Reshaping a minibinder against an oxidoreductase

The surface our binder covers is a stretch of helices and loops on an oxidoreductase, where aromatic and aliphatic side chains lie among arginines and aspartates. The binder is a helical protein of 64 residues.

Here is the target: MPNKTGPNKTAETQTEAAEQTPVHVDHLIANGELAAENAWCVSYDEDTLPEQRPAFVPLSLWQANQDDDELAPLLTSDTELTAELAKQLGSSAAVAIDFPAFTDGRGYSIARLLRERHDYRGEVRAVGDVLVDQLDYMRRCGFNAMALRDDQHPDDALRALSFISVRYQPDVEERQALFERRLGTRD

And here is the starting design: ESLEEYIEENGIDPEEVIYLIEQIADIEDEIDRLLDEGNFEELGEAFIRLRELYRQLYAILDHQ

Predicted complex (target, then binder):
């Protein structure tokens, strides 16, 4: 009779973080529209540049390789956006901000600082755990590109951006027109 | 296609859609306040609630 063994998990964990293969997702919402394609991949490997281009790469690799204009910085949600970093980011046409979980709110603060305090005018792209339910709030914070997680439907994304945007600038007439149309009164 | 036209063409109750959109807007305002306060624990809970509201909205709009 075996004695028991607790759960042994070993962790097999793991592994190091293995070098991740760069991630690419098909559906990009850019400037309120579904883009025809997403050319960018995202690499989370802090030690090795990907071969693919164009690519978002961890901040330290971008900083060390600014001669490659097909690389752009990937910021983690815990990035401290100092004035010096923001000035340096101004040389890039795009910045990606990683959402490690859809419940992590720190990336929204980074985007707001880039747009409101530092007047960054390039693309601010959300990557990682990006759901359709976040897109309206992301746009309010200054994101203008959202790379949807693969299980999200782009039609739902376009619908969310259209329907909720109308609500945030509501007036009484729009709400009354919706009710009047349902009830068959005038247009 | 406007929201009003879609709702009418599909026989959807406009009061239900308006209610959900208003709840979504209210949660986003709460998210904005929680973010300003740095209350990341409640912020995560607010995003979970937001996701549930979007599920309800899409169930009404698409899975009638």
């Amino acid at each position: 009779m075996p004695n028991k063994t607790g759960p042994n998990k070993t962790a097999e964990t793991q592994t190091e973080a293995a070098e991740q293969t760069p991630v690419h997702v098909d559906h990009l919402i850019a400037n309120g529209e579904l883009a025809a394609e997403n050319a960018w991949c995202v690499s989370y490997d802090e030690d090795t540049l990907p071969e693919q281009r164009p690519a978002f790469v961890p901040l330290s690799l971008w900083q060390a390789n600014q001669d490659d204009d097909e690389l752009a910085p990937l910021l983690t949600s815990d990035t401290e956006l100092t004035a010096e970093l923001a000035k340096q980011l101004g040389s890039s046409a795009a910045v990606a901000i990683d959402f490690p979980a859809f419940t992590d709110g720190r990336g929204y603060s980074i985007a707001r600082l880039l747009r409101e305090r530092h007047d960054y005018r390039g693309e601010v792209r959300a990557v990682g755990d990006v759901l359709v339910d976040q897109l309206d709030y992301m746009r309010r914070c200054g994101f203008n590109a959202m790379a949807l997680r693969d299980d999200q439907h782009p039609d739902d994304a376009l619908r969310a951006l259209s329907f909720i945007s109308v609500r945030y600038q509501p007036d009484v007439e729009e709400r009354q027109a919706l009710f009047e149309r349902r009830l068959g009164t005038r247009d | 296609e406007s929201l009003e036209e879609y709702i009418e063409e599909n026989g959807i109750d406009p009061e239900e859609v308006i209610y959900l959109i208003e709840q979504i807007a209210d949660i986003e305002d709460e998210i904005d306040r929680l973010l300003d306060e740095g209350n990341f624990e409640e912020l995560g809970e607010a995003f979970i609630r937001l996701r549930e509201l979007y599920r309800q909205l899409y169930a009404i709009l698409d899975h009638q």

Every structure and outcome we discuss is a model's prediction, untested by experiment. Each mutant is built on the working design, the best so far, and compared with it. Residues numbered above 100 belong to the target, and the rest to the binder.

At the outset, the binder's second helix faces Arg112, Tyr137 and Arg140, while its third runs from Phe102 and Gly105 past Asp133 to Phe163.

1. With D13K/E15Q/D29R, predicted binding suffers. Positions 13 and 15 have no steady contact before or after, but Asp29 loses its salt bridge to Arg140, and Asp32 its bridge to Arg112. An arginine at 29 is plausibly unwelcome beside another positive charge. We keep the starting design.

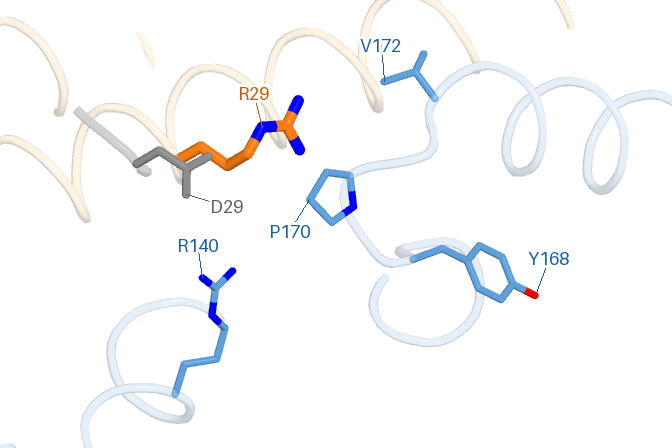
D29R near target Arg140 and Tyr168, with the old side chain gray, the new one orange and target residues blue. These views use one predicted model apiece and draw its polar contacts as dashes; a bond that most other predictions lack is treated as absent in the text.

2. Following E4F/A25Y/Y54L, the binder is predicted to bind more weakly. Phe4 gains packing on Leu178 and Arg181, and Tyr25 on Arg167. However, Leu54 keeps only Asp133 where tyrosine also reached Ala160, and the Asp29 bridge to Arg140 goes. The added surface apparently fails to cover the losses, so we move on without it.

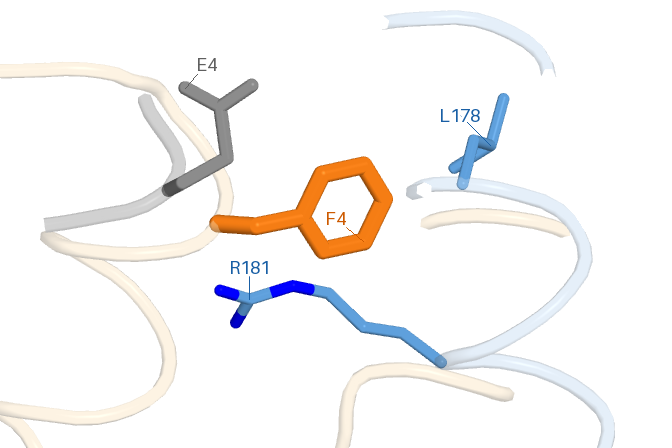
E4F with target Leu178 and Arg181.

3. Versus the working design, E22N/F47R/Y54I is probably a much weaker binder, and we drop it. Asn22 only grazes the target, Ile54 loses Ala160, and the Asp29 bridge again disappears. Arg47 adds a hydrogen bond to Tyr108, but it puts a charge where a nonpolar ring sat, and shedding its water may be costly.

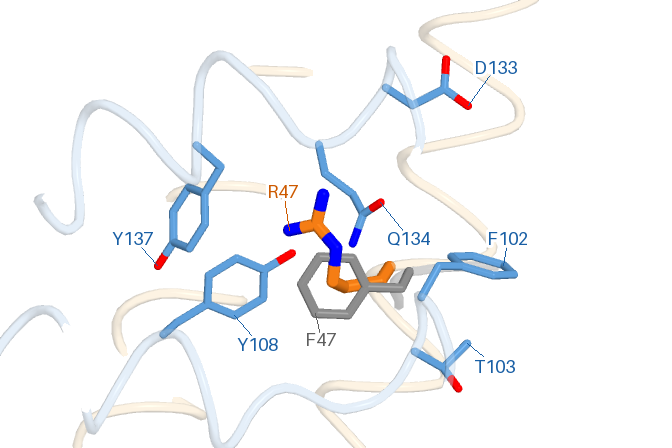
F47R among target Phe102, Tyr108 and Tyr137.

4. In the A25H/F47M/R51H mutant, the modelled hold on the target is stronger. The binder shifts, and His25 hydrogen-bonds to the backbone of Ile164 and rests against Arg167, which alanine hardly reached. Flexible, nonpolar Met47 trades Tyr108 for Phe102, Thr103 and Gln134. His51 hydrogen-bonds to Asp133 and removes a positive charge near Arg149. We cannot divide the credit, and all three enter the working design.

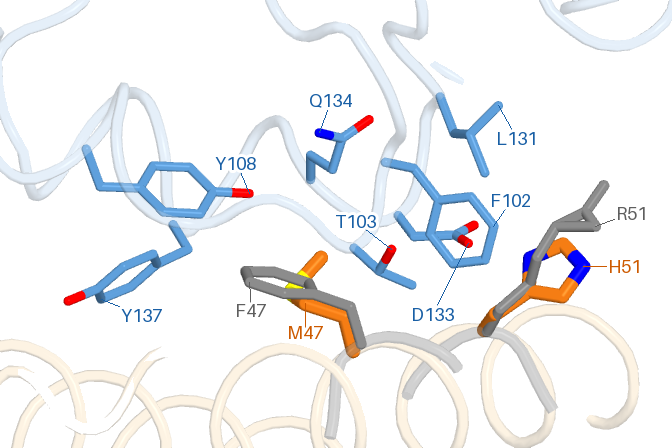
R51H and F47M with target Phe102, Thr103, Asp133 and Gln134.

5. As for E1Q/E28S/F40Q, predicted binding declines. Position 1 had little contact to lose. Ser28 is too short to replace the glutamate's packing on Asp136 and salt bridge to Arg140. Gln40 hydrogen-bonds to the backbone of Gly105, perhaps a poor exchange for a flat ring lying over Gly105 and Arg106. The working design stands.

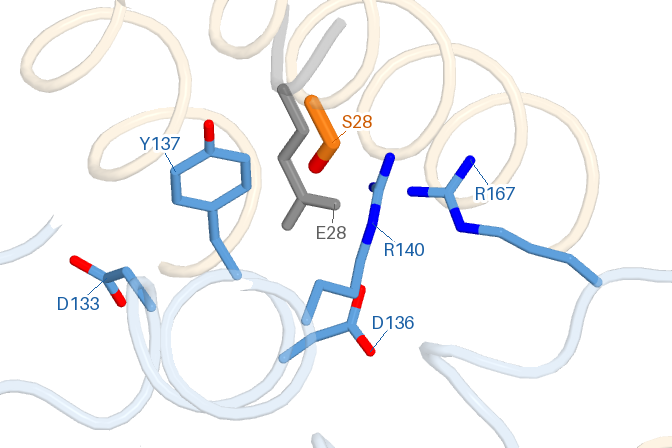
E28S near target Asp136, Tyr137 and Arg140.

6. After E28K/F40Q/I48A, we expect far weaker binding. Lys28 turns a like-charge encounter with Asp136 into a salt bridge, but gives up Arg140. The ring at 40 is gone again, and Ala48 scarcely reaches Thr103, where isoleucine packed. The binder shifts and His25 loses its backbone hydrogen bond. Fixing one charge pair does not rescue this mutant, and we discard it.

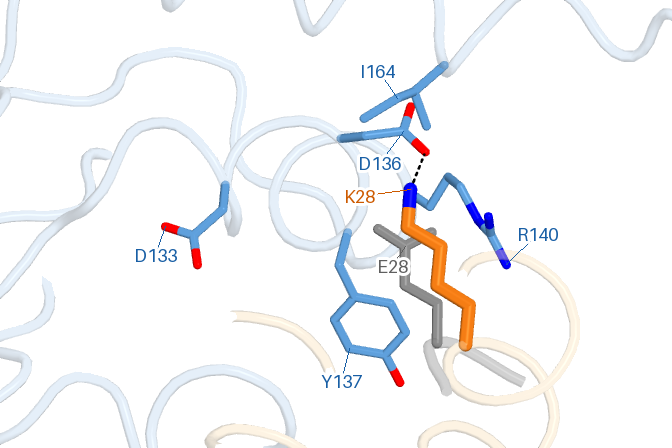
E28K with target Asp136 and Arg140.

7. Against the working design, E1A/F40K/Y58L is probably the weaker binder, so it is set aside. Position 1 remains peripheral, while Lys40 loses touch with Gly105 and Arg106, possibly repelled by the arginine. The binder shifts, and Leu58 retains only Asp156, where tyrosine also packed on Arg159 and Ile164 and hydrogen-bonded to the target's backbone.

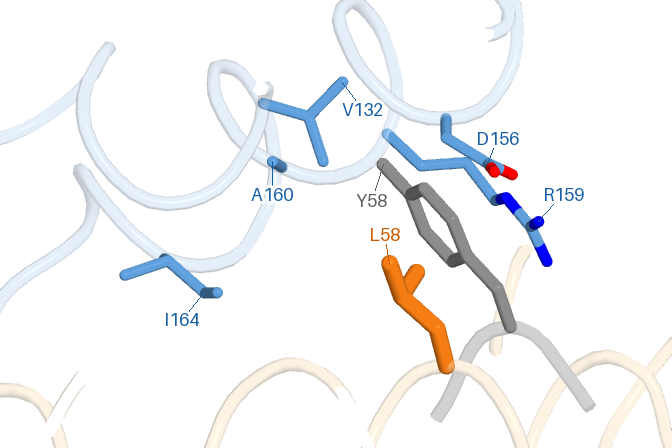
Y58L with target Asp156, Arg159, Ala160 and Ile164.

8. In the E4G/E22N/L50I mutant, the computed hold is about the same. Positions 4 and 22 go from no steady contact to glancing ones, and Ile50 eases away from Asp133. These sites seem tolerant, which suggests that E22N was not the main trouble in mutant 3. We carry nothing forward.

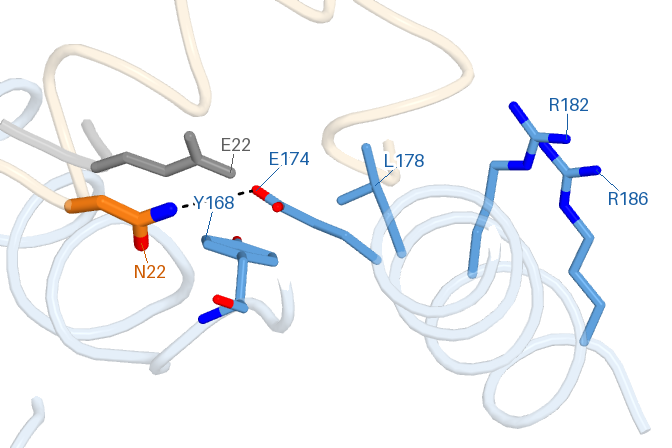
E22N near target Tyr168.

9. On E28Y/L57F/Y58F, the prediction is that binding improves. Tyr28 replaces an acid beside Asp136 with a hydrogen-bond donor, and its ring packs on Asp136, Tyr137 and Arg140. Phe57 reaches Phe163 as well as Ile164. Phe58 lies on Val132, Asp156 and Arg159, so the old hydroxyl's hydrogen bonds appear dispensable. Broader aromatic packing may explain the joint gain, and this becomes the working design.

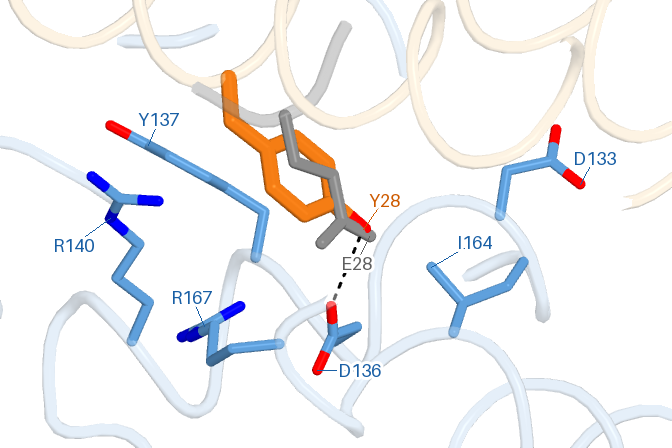
E28Y with target Asp136, Tyr137 and Arg140.

10. Following D32Q/G44S/L61D, the binder is expected to bind more weakly. Gln32 keeps the hydrogen bond to Tyr137 but, being neutral, loses the salt bridge to Arg140. Ser44 gains packing on Thr103, and Asp61 exchanges nonpolar contact with Phe163 for a bridge to Arg159. Meanwhile, Tyr6 and Tyr28 lose their hydrogen bonds. The trade looks unfavorable, and we decline it.

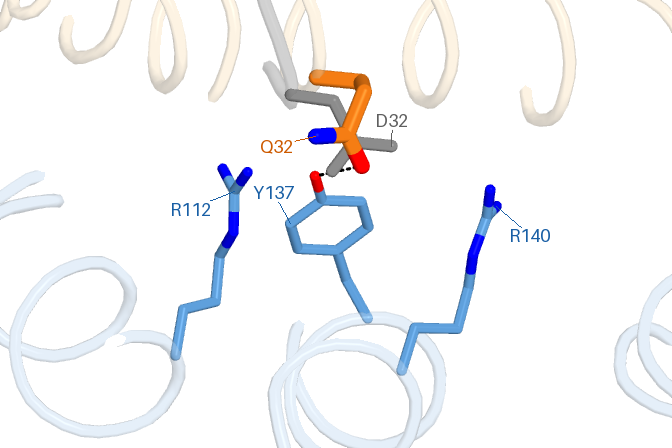
D32Q with target Arg112, Tyr137 and Arg140.

11. Compared with the working design, E8V/E15R/E22R is probably an equally good binder. Salt bridges from Glu8 to Arg181 and Glu15 to Arg182 vanish, and Arg22 comes near the like-charged Arg175, while Val8 and Pro14 pack on Leu183. Either those bridges are worth little or the new packing compensates. The working design stays.

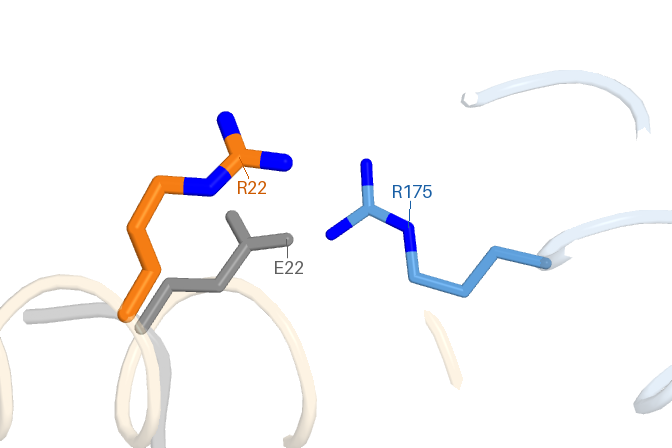
E22R beside target Arg175.

12. In the D36L/Y54K/F58M mutant, the predicted hold is far weaker. Leu36 cannot replace the salt bridge to Arg112 and makes no steady contact. Lys54 still touches Asp133 and Ile164 and adds a backbone hydrogen bond, but may pay for bringing a charge against Ile164. Met58 leaves the ring's partners for Ala157 and Leu161. We keep none of these.

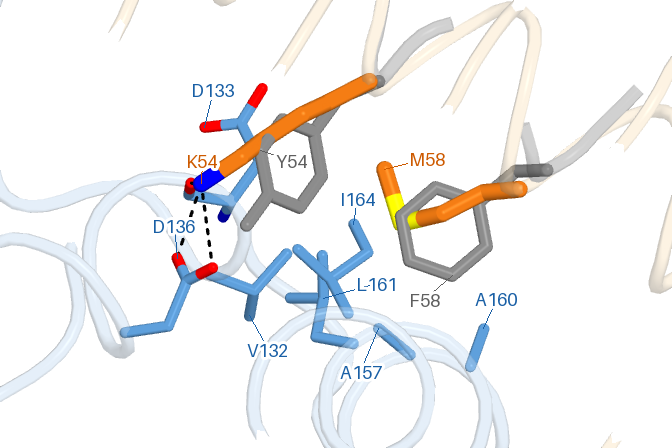
Y54K and F58M with target Asp133, Ala157, Leu161 and Ile164.

13. With D13E/E15L/L43Y, modelled binding suffers. Positions 13 and 15 both lose their bridges to Arg182, although Leu15 finds packing around Leu178. Where leucine touched Gly105, Tyr43 spreads across Thr103 to Gly105 and hydrogen-bonds to Tyr108 and the backbone of Phe102. Yet Met47 loses Tyr108 and Tyr28 its hydrogen bond, so the larger ring may disturb the fit. We leave this one behind.

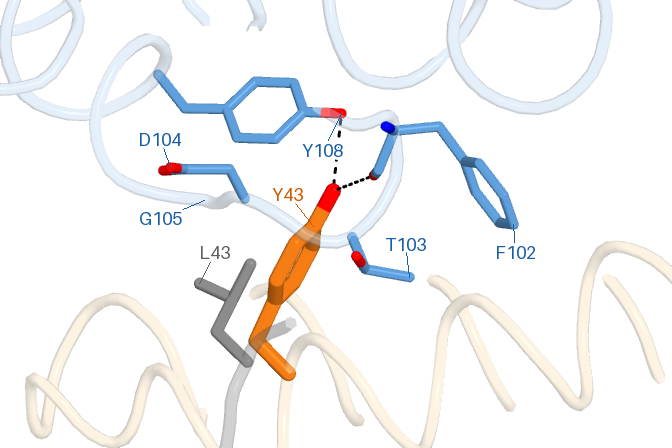
L43Y with target Phe102, Thr103, Gly105 and Tyr108.

14. After E15Y/H51R/Y54M, the binder is predicted to bind about as strongly as before, and the working design is unchanged. Tyr15 gives up the Arg182 bridge. The restored Arg51 packs on Phe102 and Asp133 without histidine's hydrogen bond, hinting that R51H was not the main source of the gain in mutant 4. Met54 preserves tyrosine's contacts with Asp133 and Ile164, so a long, uncharged side chain may suffice there.

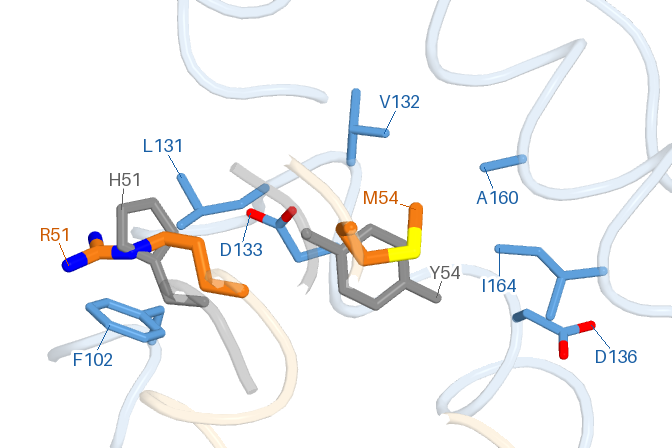
Y54M and H51R with target Phe102, Asp133 and Ile164.

15. Versus the working design, H25D/I31M/D32R is probably the weaker binder, and we pass it over. Asp25 loses both the Ile164 hydrogen bond and the packing on Arg167, while Met31 stays on Tyr137. Arg32 hydrogen-bonds to Tyr137 through its backbone but forfeits the Arg140 bridge, consistent with a preference for an acid here.

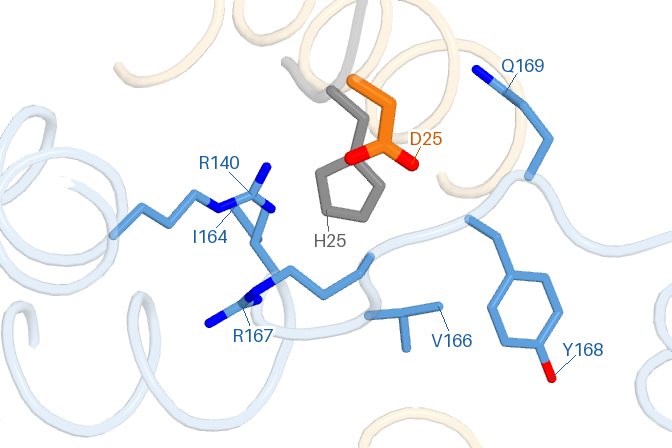
H25D near target Arg140, Ile164 and Arg167.

The best design overall is therefore mutant 9, carrying A25H/E28Y/F47M/R51H/L57F/Y58F. It is predicted to bind far better than the start, with a confidently modelled interface.

Its sequence is: ESLEEYIEENGIDPEEVIYLIEQIHDIYDEIDRLLDEGNFEELGEAMIRLHELYRQFFAILDHQ

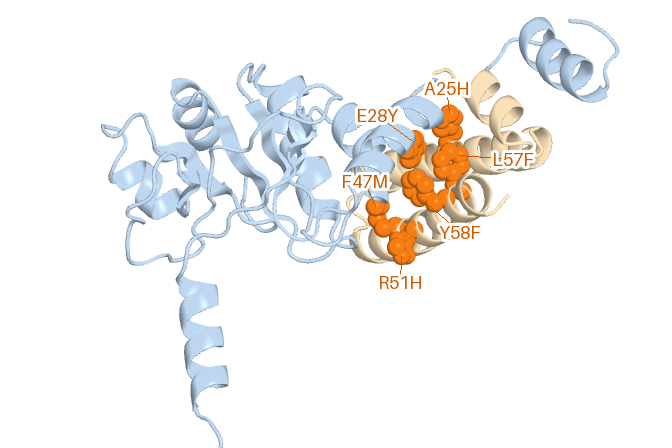
The final complex, with the target pale blue, the binder pale orange and the side chains that differ from the start as orange spheres.

So what does this target want? Our substitutions all came in groups, so preferences at single positions are inferences. On the second helix, the predictions favor histidine at 25 for the Ile164 backbone, tyrosine at 28 for Asp136, Tyr137 and Arg140, and acids at 29, 32 and 36, near Arg140 and Arg112.

On the third helix, they favor mostly nonpolar cover: phenylalanine at 40 over Gly105 and Arg106, leucine at 43, and methionine at 47 and isoleucine at 48 by Thr103. Histidine or arginine serves at 51, and tyrosine or methionine at 54. Phenylalanines at 57 and 58 and leucine at 61 cover the patch formed by Val132, Arg159, Phe163 and Ile164. Positions 4, 8, 15 and 22 appear more forgiving.

The predictions argue against positive charges facing Arg140, charges at 47, 54 or 61, and losing the rings at 40 and 58. They also warn against buying a new hydrogen bond or salt bridge at the expense of packing already in place.